# Fitting an antibody to a Bacteroidales DUF4325 protein

The starting design is an antibody Fv modelled against a DUF4325 domain-containing protein from Bacteroidales.

Target: MCTINIKEVLESQNSLPNAGKILYNTIVDAIASDDKVVANMEGVSSLPSVFLNVSIGKIIDEYDMETLKSHIMFSKITRHQADRLKDYLLRYNQSPRSVSELK

Starting design: VH: EVQLVQSGAEVKKPGESLKISCKGSGYIFIQYPIGWVRQMPGKGLEWMGYINPFWDLKRYSEKFKVQVTISADKSISTAYLQWSSLKASDTAMYYCARDAVFISSLSEDHVWGQGTLVTVSS VL: DIVMTQTPLSLSVTPGQPASISCRSSQSLLTSSGKNLLHWYLQKPGQSPQLLIYEASNRASGVPDRFSGSGSGTDFTLKISRVEAEDVGVYYCMQTRSNPSTFGQGTKVEIK

This is the structural model for those sequences.
Amino acid sequence: MCTINIKEVLESQNSLPNAGKILYNTIVDAIASDDKVVANMEGVSSLPSVFLNVSIGKIIDEYDMETLKSHIMFSKITRHQADRLKDYLLRYNQSPRSVSELK
Amino acid sequence: EVQLVQSGAEVKKPGESLKISCKGSGYIFIQYPIGWVRQMPGKGLEWMGYINPFWDLKRYSEKFKVQVTISADKSISTAYLQWSSLKASDTAMYYCARDAVFISSLSEDHVWGQGTLVTVSS
Amino acid sequence: DIVMTQTPLSLSVTPGQPASISCRSSQSLLTSSGKNLLHWYLQKPGQSPQLLIYEASNRASGVPDRFSGSGSGTDFTLKISRVEAEDVGVYYCMQTRSNPSTFGQGTKVEIK
Repeated sequence: MCTINIKEVLESQNSLPNAGKILYNTIVDAIASDDKVVANMEGVSSLPSVFLNVSIGKIIDEYDMETLKSHIMFSKITRHQADRLKDYLLRYNQSPRSVSELK
Repeated sequence: EVQLVQSGAEVKKPGESLKISCKGSGYIFIQYPIGWVRQMPGKGLEWMGYINPFWDLKRYSEKFKVQVTISADKSISTAYLQWSSLKASDTAMYYCARDAVFISSLSEDHVWGQGTLVTVSS
Repeated sequence: DIVMTQTPLSLSVTPGQPASISCRSSQSLLTSSGKNLLHWYLQKPGQSPQLLIYEASNRASGVPDRFSGSGSGTDFTLKISRVEAEDVGVYYCMQTRSNPSTFGQGTKVEIK
């Protein structure tokens, strides 16, 4: 079980793509080693699409939704943050072409 | 306070169906998976499987995959364990547990339900 | 499935004396991030299991200092520095490294 603090990642990086790459790489490493990521959501004020596209969105594109679900959990997530993530993920309940267009 | 409250003891006959419940309170239900653990009389703990309510993801131990159904109703913060046809060998104590899938420094409350005793006899 | 083997299966201890329980896994429980996904539970008579130690060596909240965990990879130990009457029950190791999670057989600890 690998833990990652999302607030710290977002605050420590000089760009959203760089922050997203850290989360992305953490998930990829967990997939490769048959491990899981616990993403601590405490104190996260927003989840910009740029950050999500480079992280969980890229995992879905390169693997699939079931692989994402199997390798990441969100801890300390608020109702507002959960609604934001579910809203973001709605794009992937549609066709694969919709996913390609968002890249 | 974080609690898991399970449904009451059951006395059933072989072939009957059963659905037992585990209601979470004092926390946001979708934050944590709920696992199910069986303890047969006088025996140790056996992992059955879990549900992750955030993802609607279920995983079963192979032994239990055909025998039970794990589910949840997020609107009432409740997880379920269900048999379509009970056997005498299903006689056991059944626990739900919040920290059954991940246990880390981020988990401040490691909560188990009080258990549901299921007795299946002719 | 990862098989968890506990020794001894039963332990009778004089109050105030130390106790040691071993847990061996059939596969390494060490992750690439350096965590050992091995946990210790106590089930006191008539109660639900309660977490004592997580990730091999970290005490859960409210657990007394007399409990300590150690080990890495496939070999793990739970120690009780001075056994007290409230420590009686069955101790289980559990791994969360691979699905499905699995428990050891349990070690019954009694006061003699």

Binder residues are marked VH or VL, while unmarked residues belong to the target. Numbering is sequential along each chain.

VH F54 and VH W55 rest on a largely hydrophobic patch including L68, I72, F74, I77, L85 and L89. VH Q31 meets I77, VH F102 covers M1 and M73, and the VL loops reach M1, C2 and S33 through D35.

Every structure and binding effect described here is computed, not measured. Each variant is compared with the parent sequence, the best design so far, and only improvements are carried forward.

## 1. VH F102W

Problem: Does CDR-H3 benefit from a larger aromatic ring?

Solution: This variant is predicted to bind worse. Phenylalanine lies against M1 and M73, whereas tryptophan leaves the antibody without a reliable placement. The extra bulk may be hard to accommodate in this parent sequence.

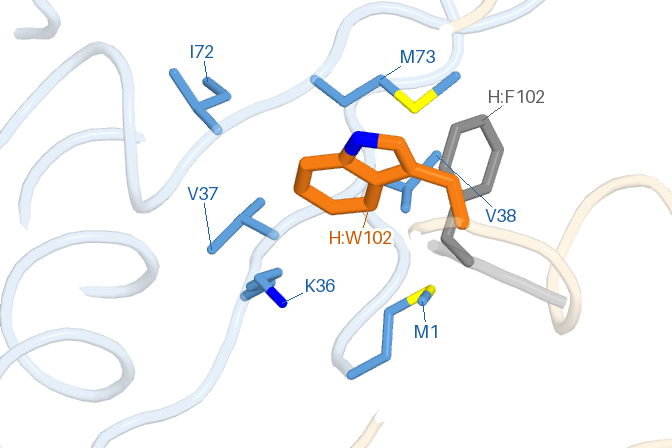
VH F102W near M1, K36 and M73, with the old side chain gray, the new one orange and target residues blue. Only one of the repeated predictions is pictured each time, with dashes for its possible hydrogen bonds; the text counts only contacts that most of the models share.

## 2. VH Y32A

Problem: What happens when a CDR-H1 tyrosine shrinks to alanine?

Solution: Predicted binding is far stronger, and the edit joins the parent sequence. Neither residue touches the target consistently, so contacts do not explain the gain. Removing the ring might let neighboring loops settle differently.

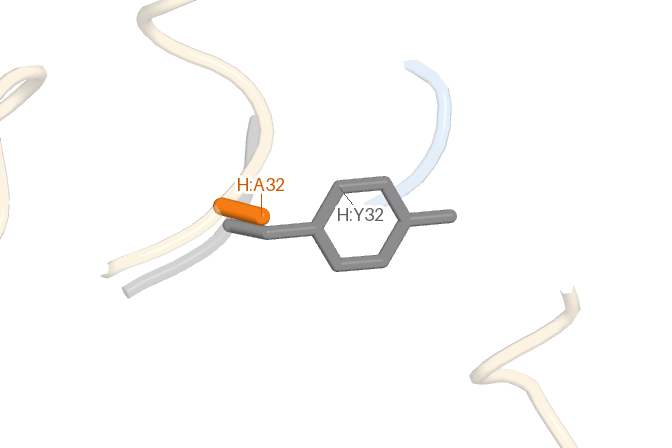
VH Y32A, with no target residue close enough to draw.

## 3. VL R97E

Problem: How does reversing a charge in CDR-L3 fare?

Solution: The edit is predicted to be deleterious. Arginine hydrogen-bonds to the backbone of S33 and D34. Glutamate, which cannot donate such bonds, makes no lasting contact. Elsewhere, VH I28 gains R79 while VH F54 loses I77.

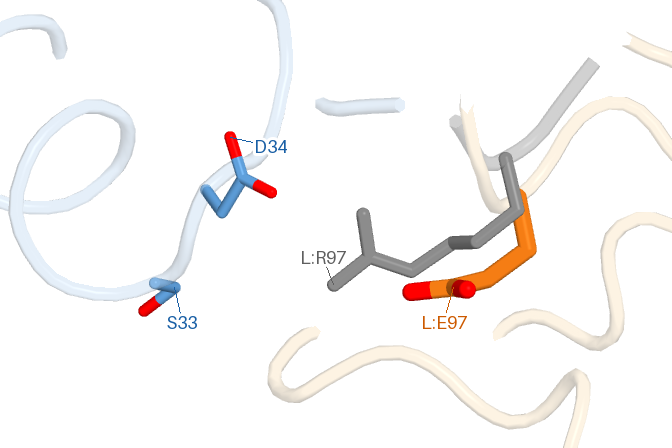
VL R97E beside S33 and D34.

## 4. VH W55Y

Problem: What does tyrosine do in place of the CDR-H2 tryptophan?

Solution: The variant is predicted to bind far worse. Tryptophan touches L68, K69, I72, F74 and L89 and hydrogen-bonds to the I72 backbone. With tyrosine, no dependable binding arrangement emerges, perhaps because its smaller ring cannot reproduce that fit.

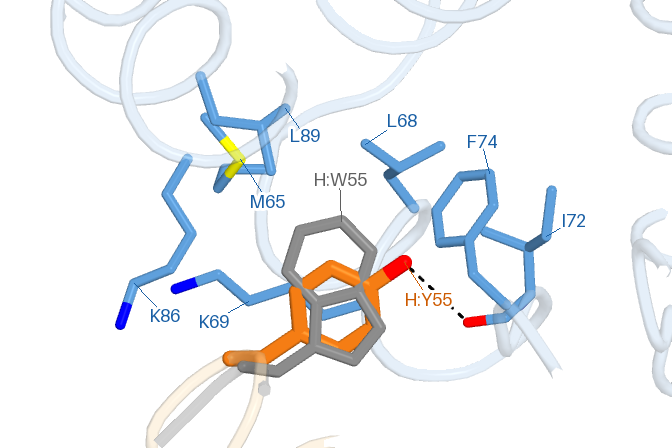
VH W55Y among L68, K69, I72, F74 and L89.

## 5. VH F102Y

Problem: Is a hydroxyl useful on the CDR-H3 phenylalanine?

Solution: It is predicted to be neutral, so phenylalanine stays. Tyrosine keeps M1, K36 and M73 and adds V38. However, VH L106 loses T3 and V38, and VH W55 loses its packing against I72, which may cancel the gain.

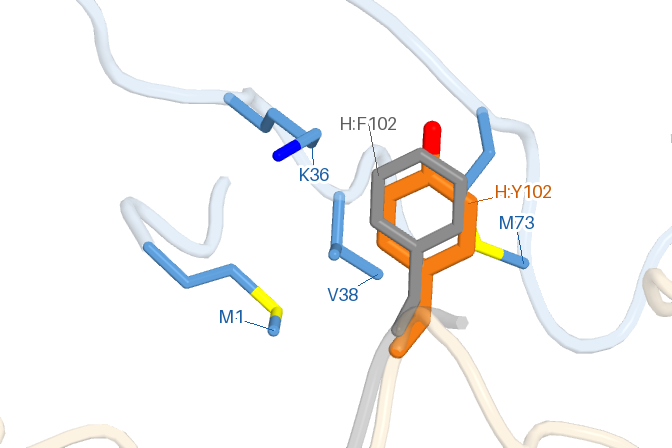
VH F102Y with M1, K36, V38 and M73.

## 6. VH E108Y

Problem: What follows when a CDR-H3 acid becomes aromatic?

Solution: Predicted binding is weaker. Glutamate forms a salt bridge with K76, while tyrosine only leans against it. This lysine appears better served by an opposite charge than by a ring.

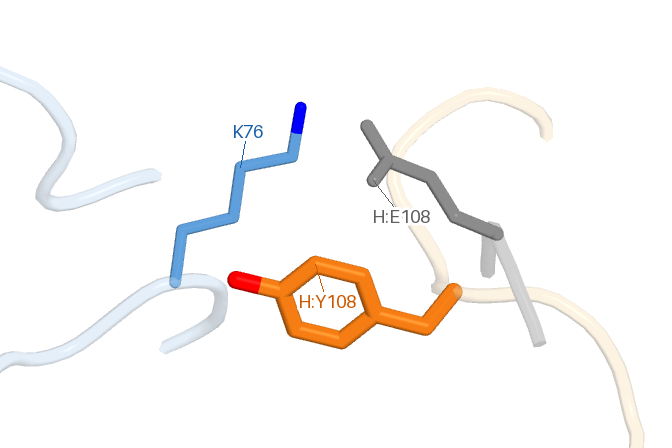
VH E108Y next to K76.

## 7. VH F54Y

Problem: How does the CDR-H2 phenylalanine respond to an added hydroxyl?

Solution: The edit is computed to be highly unfavorable. Phenylalanine nestles among F74, I77, A82 and L85, its backbone hydrogen-bonding to K86. The tyrosine variant cannot be placed with confidence. Burying a polar group among nonpolar side chains is a plausible cost.

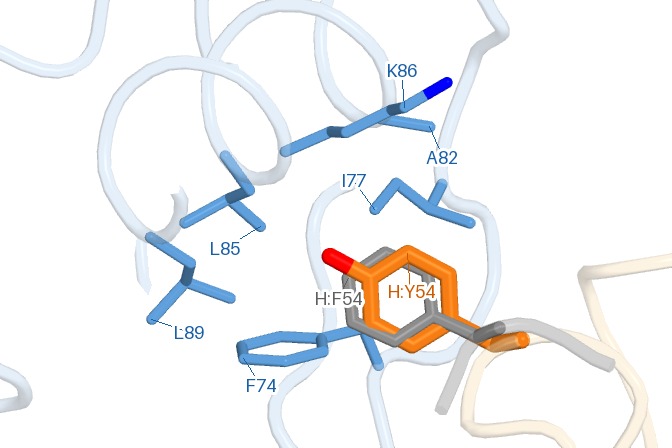
VH F54Y among F74, I77, A82, L85 and K86.

## 8. VH W55F

Problem: Does a purely hydrocarbon ring suit this CDR-H2 position?

Solution: Predicted binding is much weaker. Phenylalanine keeps K69, I72, F74 and L89, and its backbone hydrogen-bonds to K69. It gives up L68 and the bond to the I72 backbone, while VH Q31 and VH F54 lose packing against I77. Both the size and the NH of tryptophan's indole ring probably matter.

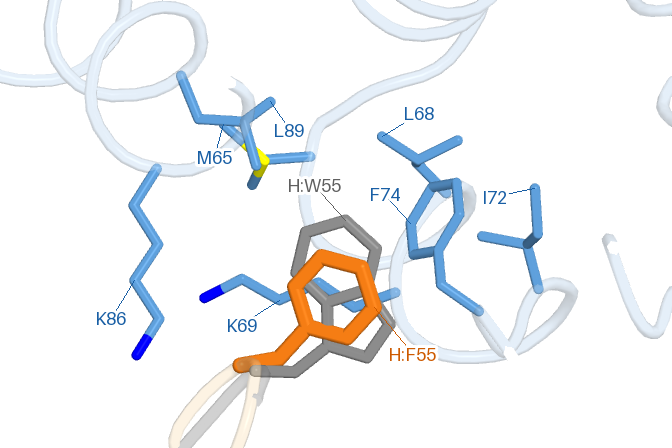
VH W55F with L68, K69, I72, F74 and L89.

## 9. VH Q31Y

Problem: What if a CDR-H1 amide gives way to an aromatic ring?

Solution: The edit is predicted to be strongly deleterious. Glutamine rests on I77 and hydrogen-bonds to its backbone. With tyrosine the antibody's position is uncertain, possibly because a rigid ring cannot put its polar group in the same spot.

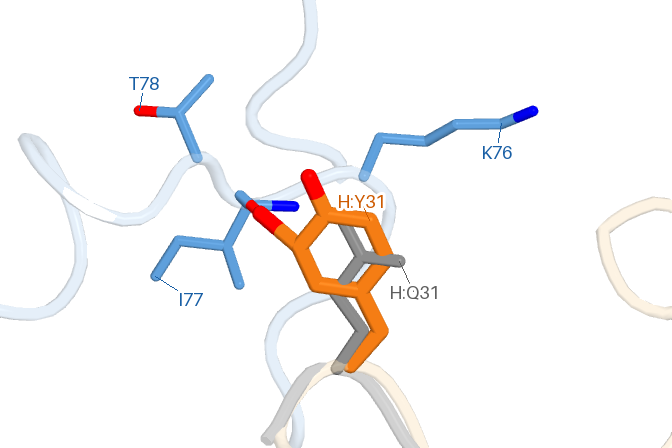
VH Q31Y near K76, I77 and T78.

## 10. VH Q31I

Problem: How does compact, nonpolar isoleucine fare at the same position?

Solution: This variant is predicted to bind far worse, and no convincing complex emerges. Isoleucine could in principle pack against I77, but its side chain cannot hydrogen-bond. Together, the two replacements suggest that glutamine's flexible reach and amide are important.

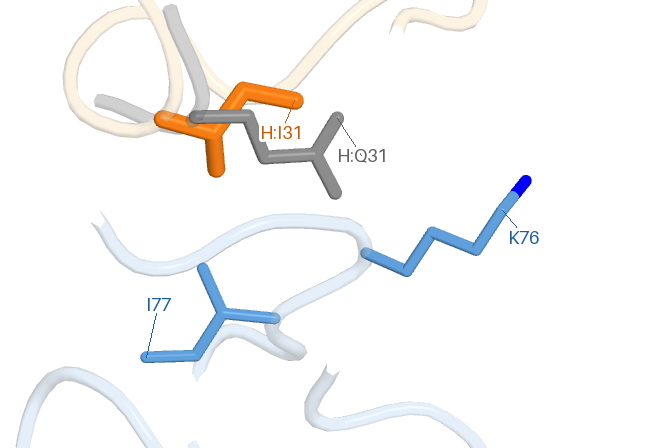
VH Q31I beside K76 and I77.

## 11. VH W55R

Problem: What does a long, positively charged side chain do here in CDR-H2?

Solution: It is computed to be very unfavorable. The antibody docks differently, with arginine touching C2 and I4 and hydrogen-bonding to the T3 backbone. Its charge is probably ill suited to the hydrophobic site that tryptophan occupies around F74.

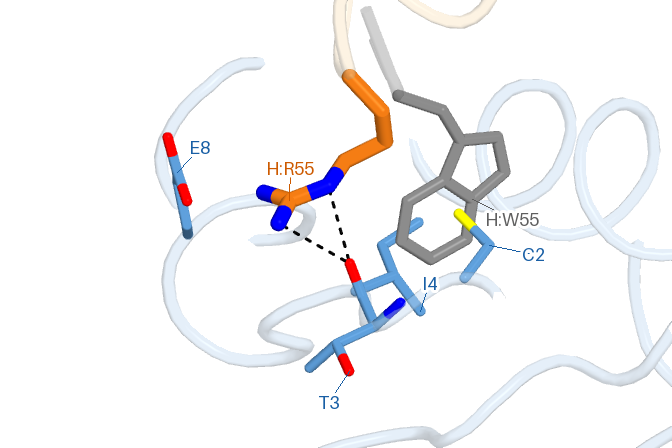
VH W55R near C2, T3 and I4, with the old binder laid onto the new pose.

## 12. VH W55L

Problem: And what about leucine, hydrophobic but without a ring?

Solution: The variant is predicted to bind worse. Again the antibody shifts, putting leucine against I4 and T26 instead of the F74 patch. Hydrophobicity alone seems insufficient to hold the original arrangement.

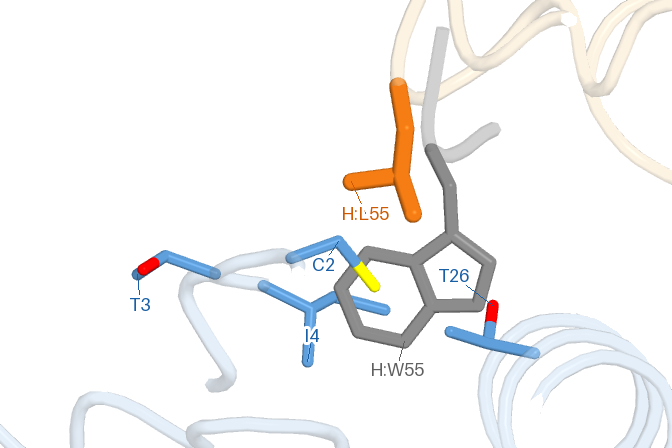
VH W55L near I4 and T26, with the old binder superimposed on the new pose.

## 13. VL L37Q

Problem: Does CDR-L1 benefit from trading leucine for a polar amide?

Solution: The edit is predicted to be beneficial and enters the parent sequence. Leucine only grazes M1, whereas glutamine settles against it, perhaps thanks to its longer reach. VH E108 also gains packing against K76, while VH W55 loses packing against I72.

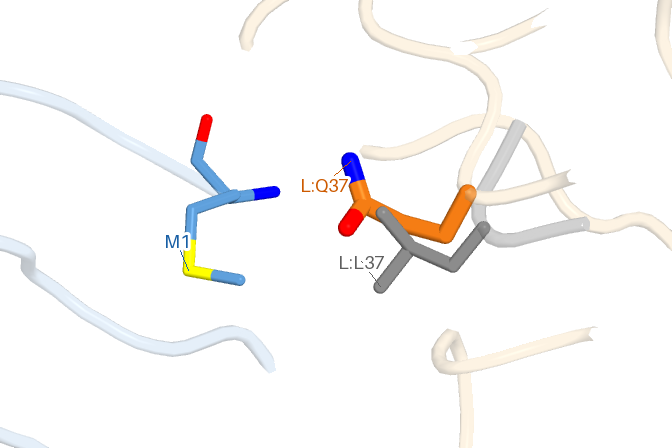
VL L37Q beside M1.

## 14. VH L106D

Problem: What happens when a CDR-H3 leucine becomes a short acid?

Solution: Predicted binding is about the same, and leucine stays. It touches T3, V38 and N40, while aspartate merely brushes S75. Packing of VH E108 on K76 and VL S33 on C2 also disappears. These losses leave the neutral outcome unexplained, suggesting that some visible contacts contribute little.

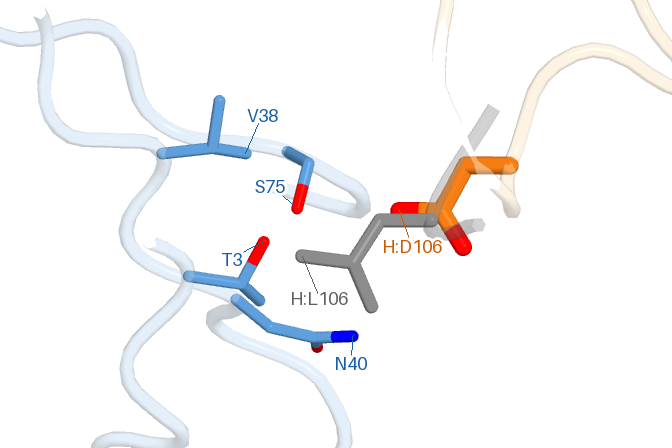
VH L106D with T3, V38, N40 and S75.

## 15. VL R97G

Problem: What comes of removing this CDR-L3 side chain entirely?

Solution: The edit is computed to be unfavorable. Glycine offers nothing steady in place of arginine's bonds to the S33 and D34 backbone. Since glutamate also loses them, the missing bonds are a likely common cause.

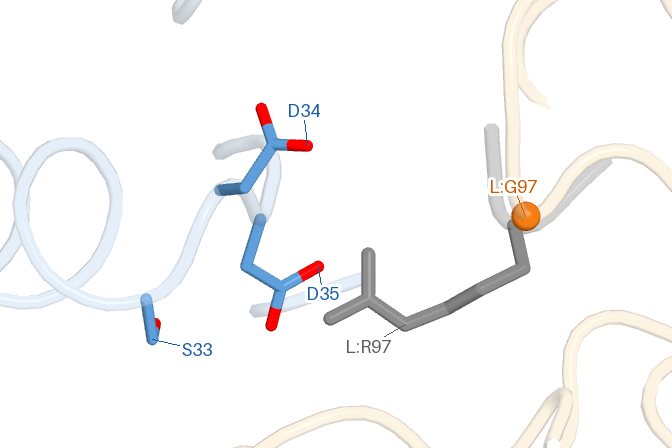
VL R97G near S33, D34 and D35.

## 16. VH F102W

Problem: How does this CDR-H3 tryptophan fare in the current parent sequence?

Solution: Now it is predicted to bind better, and the edit is kept. Tryptophan retains phenylalanine's M1 and M73 contacts and spreads onto K36, S70, H71 and I72, while VH L57 gains K69. The reversal from variant 1 shows that context matters, though whether it depends on VH Y32A, VL L37Q or both is unresolved.

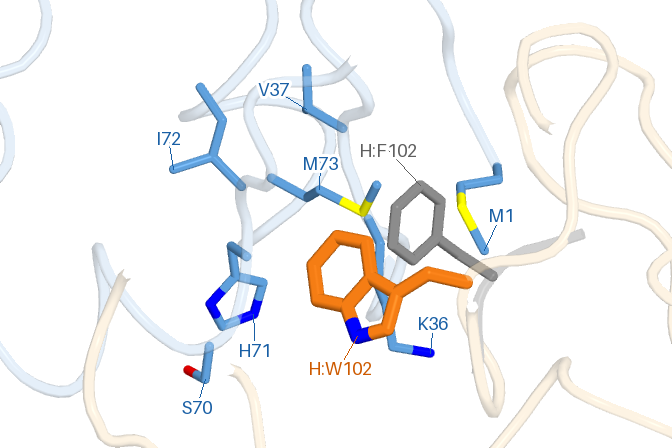
VH F102W among M1, K36, S70, H71, I72 and M73.

## 17. VH W102L

Problem: What does a smaller, aliphatic side chain do at that position?

Solution: Predicted binding is weaker. Leucine keeps M1 and M73 and adds V38, but loses K36 and S70 through I72. VH R59 gains a hydrogen bond to S70, while VH L106 loses N40 and VL S33 its bond to D35. The broad indole apparently covers this surface better.

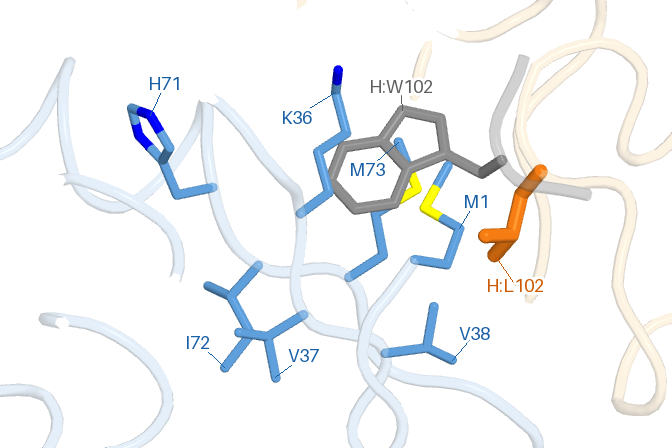
VH W102L with M1, K36, V38 and M73.

## What the target wants

The best design combines VH Y32A, VL L37Q and VH F102W. It is predicted to bind far better than the starting design, with a confidently modelled interface.

Final design: VH: EVQLVQSGAEVKKPGESLKISCKGSGYIFIQAPIGWVRQMPGKGLEWMGYINPFWDLKRYSEKFKVQVTISADKSISTAYLQWSSLKASDTAMYYCARDAVWISSLSEDHVWGQGTLVTVSS VL: DIVMTQTPLSLSVTPGQPASISCRSSQSLLTSSGKNQLHWYLQKPGQSPQLLIYEASNRASGVPDRFSGSGSGTDFTLKISRVEAEDVGVYYCMQTRSNPSTFGQGTKVEIK

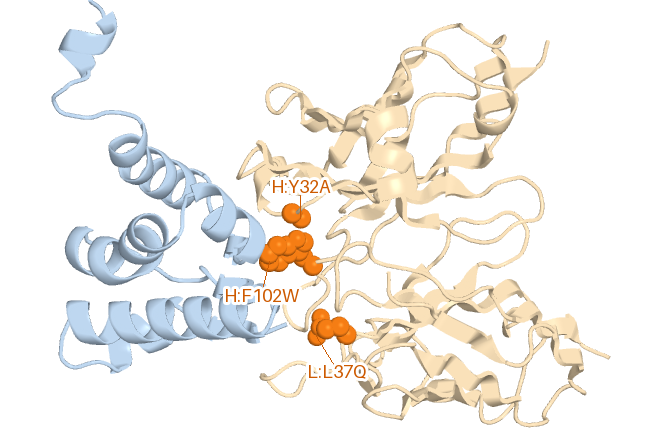
The final complex, with the target pale blue, the binder pale orange and side chains that differ from the start as orange spheres.

The predictions favor an aromatic core, with phenylalanine at VH 54 and tryptophan at VH 55 on the hydrophobic patch around F74. They also favor alanine at VH 32 and glutamine at VL 37 and, with those present, tryptophan at VH 102 across M1 and M73.

Around this core, the preferred side chains hydrogen-bond to the target's backbone: VH Q31 to I77, VL R97 to S33 and D34, and, in the final model, VL Q37 to M1. VH E108 supplies a negative charge for K76, while VH 106 appears more tolerant.

The predictions argue against adding a hydroxyl at VH 54, replacing VH W55 even with another aromatic, or giving up the polar interactions of VH Q31, VH E108 and VL R97.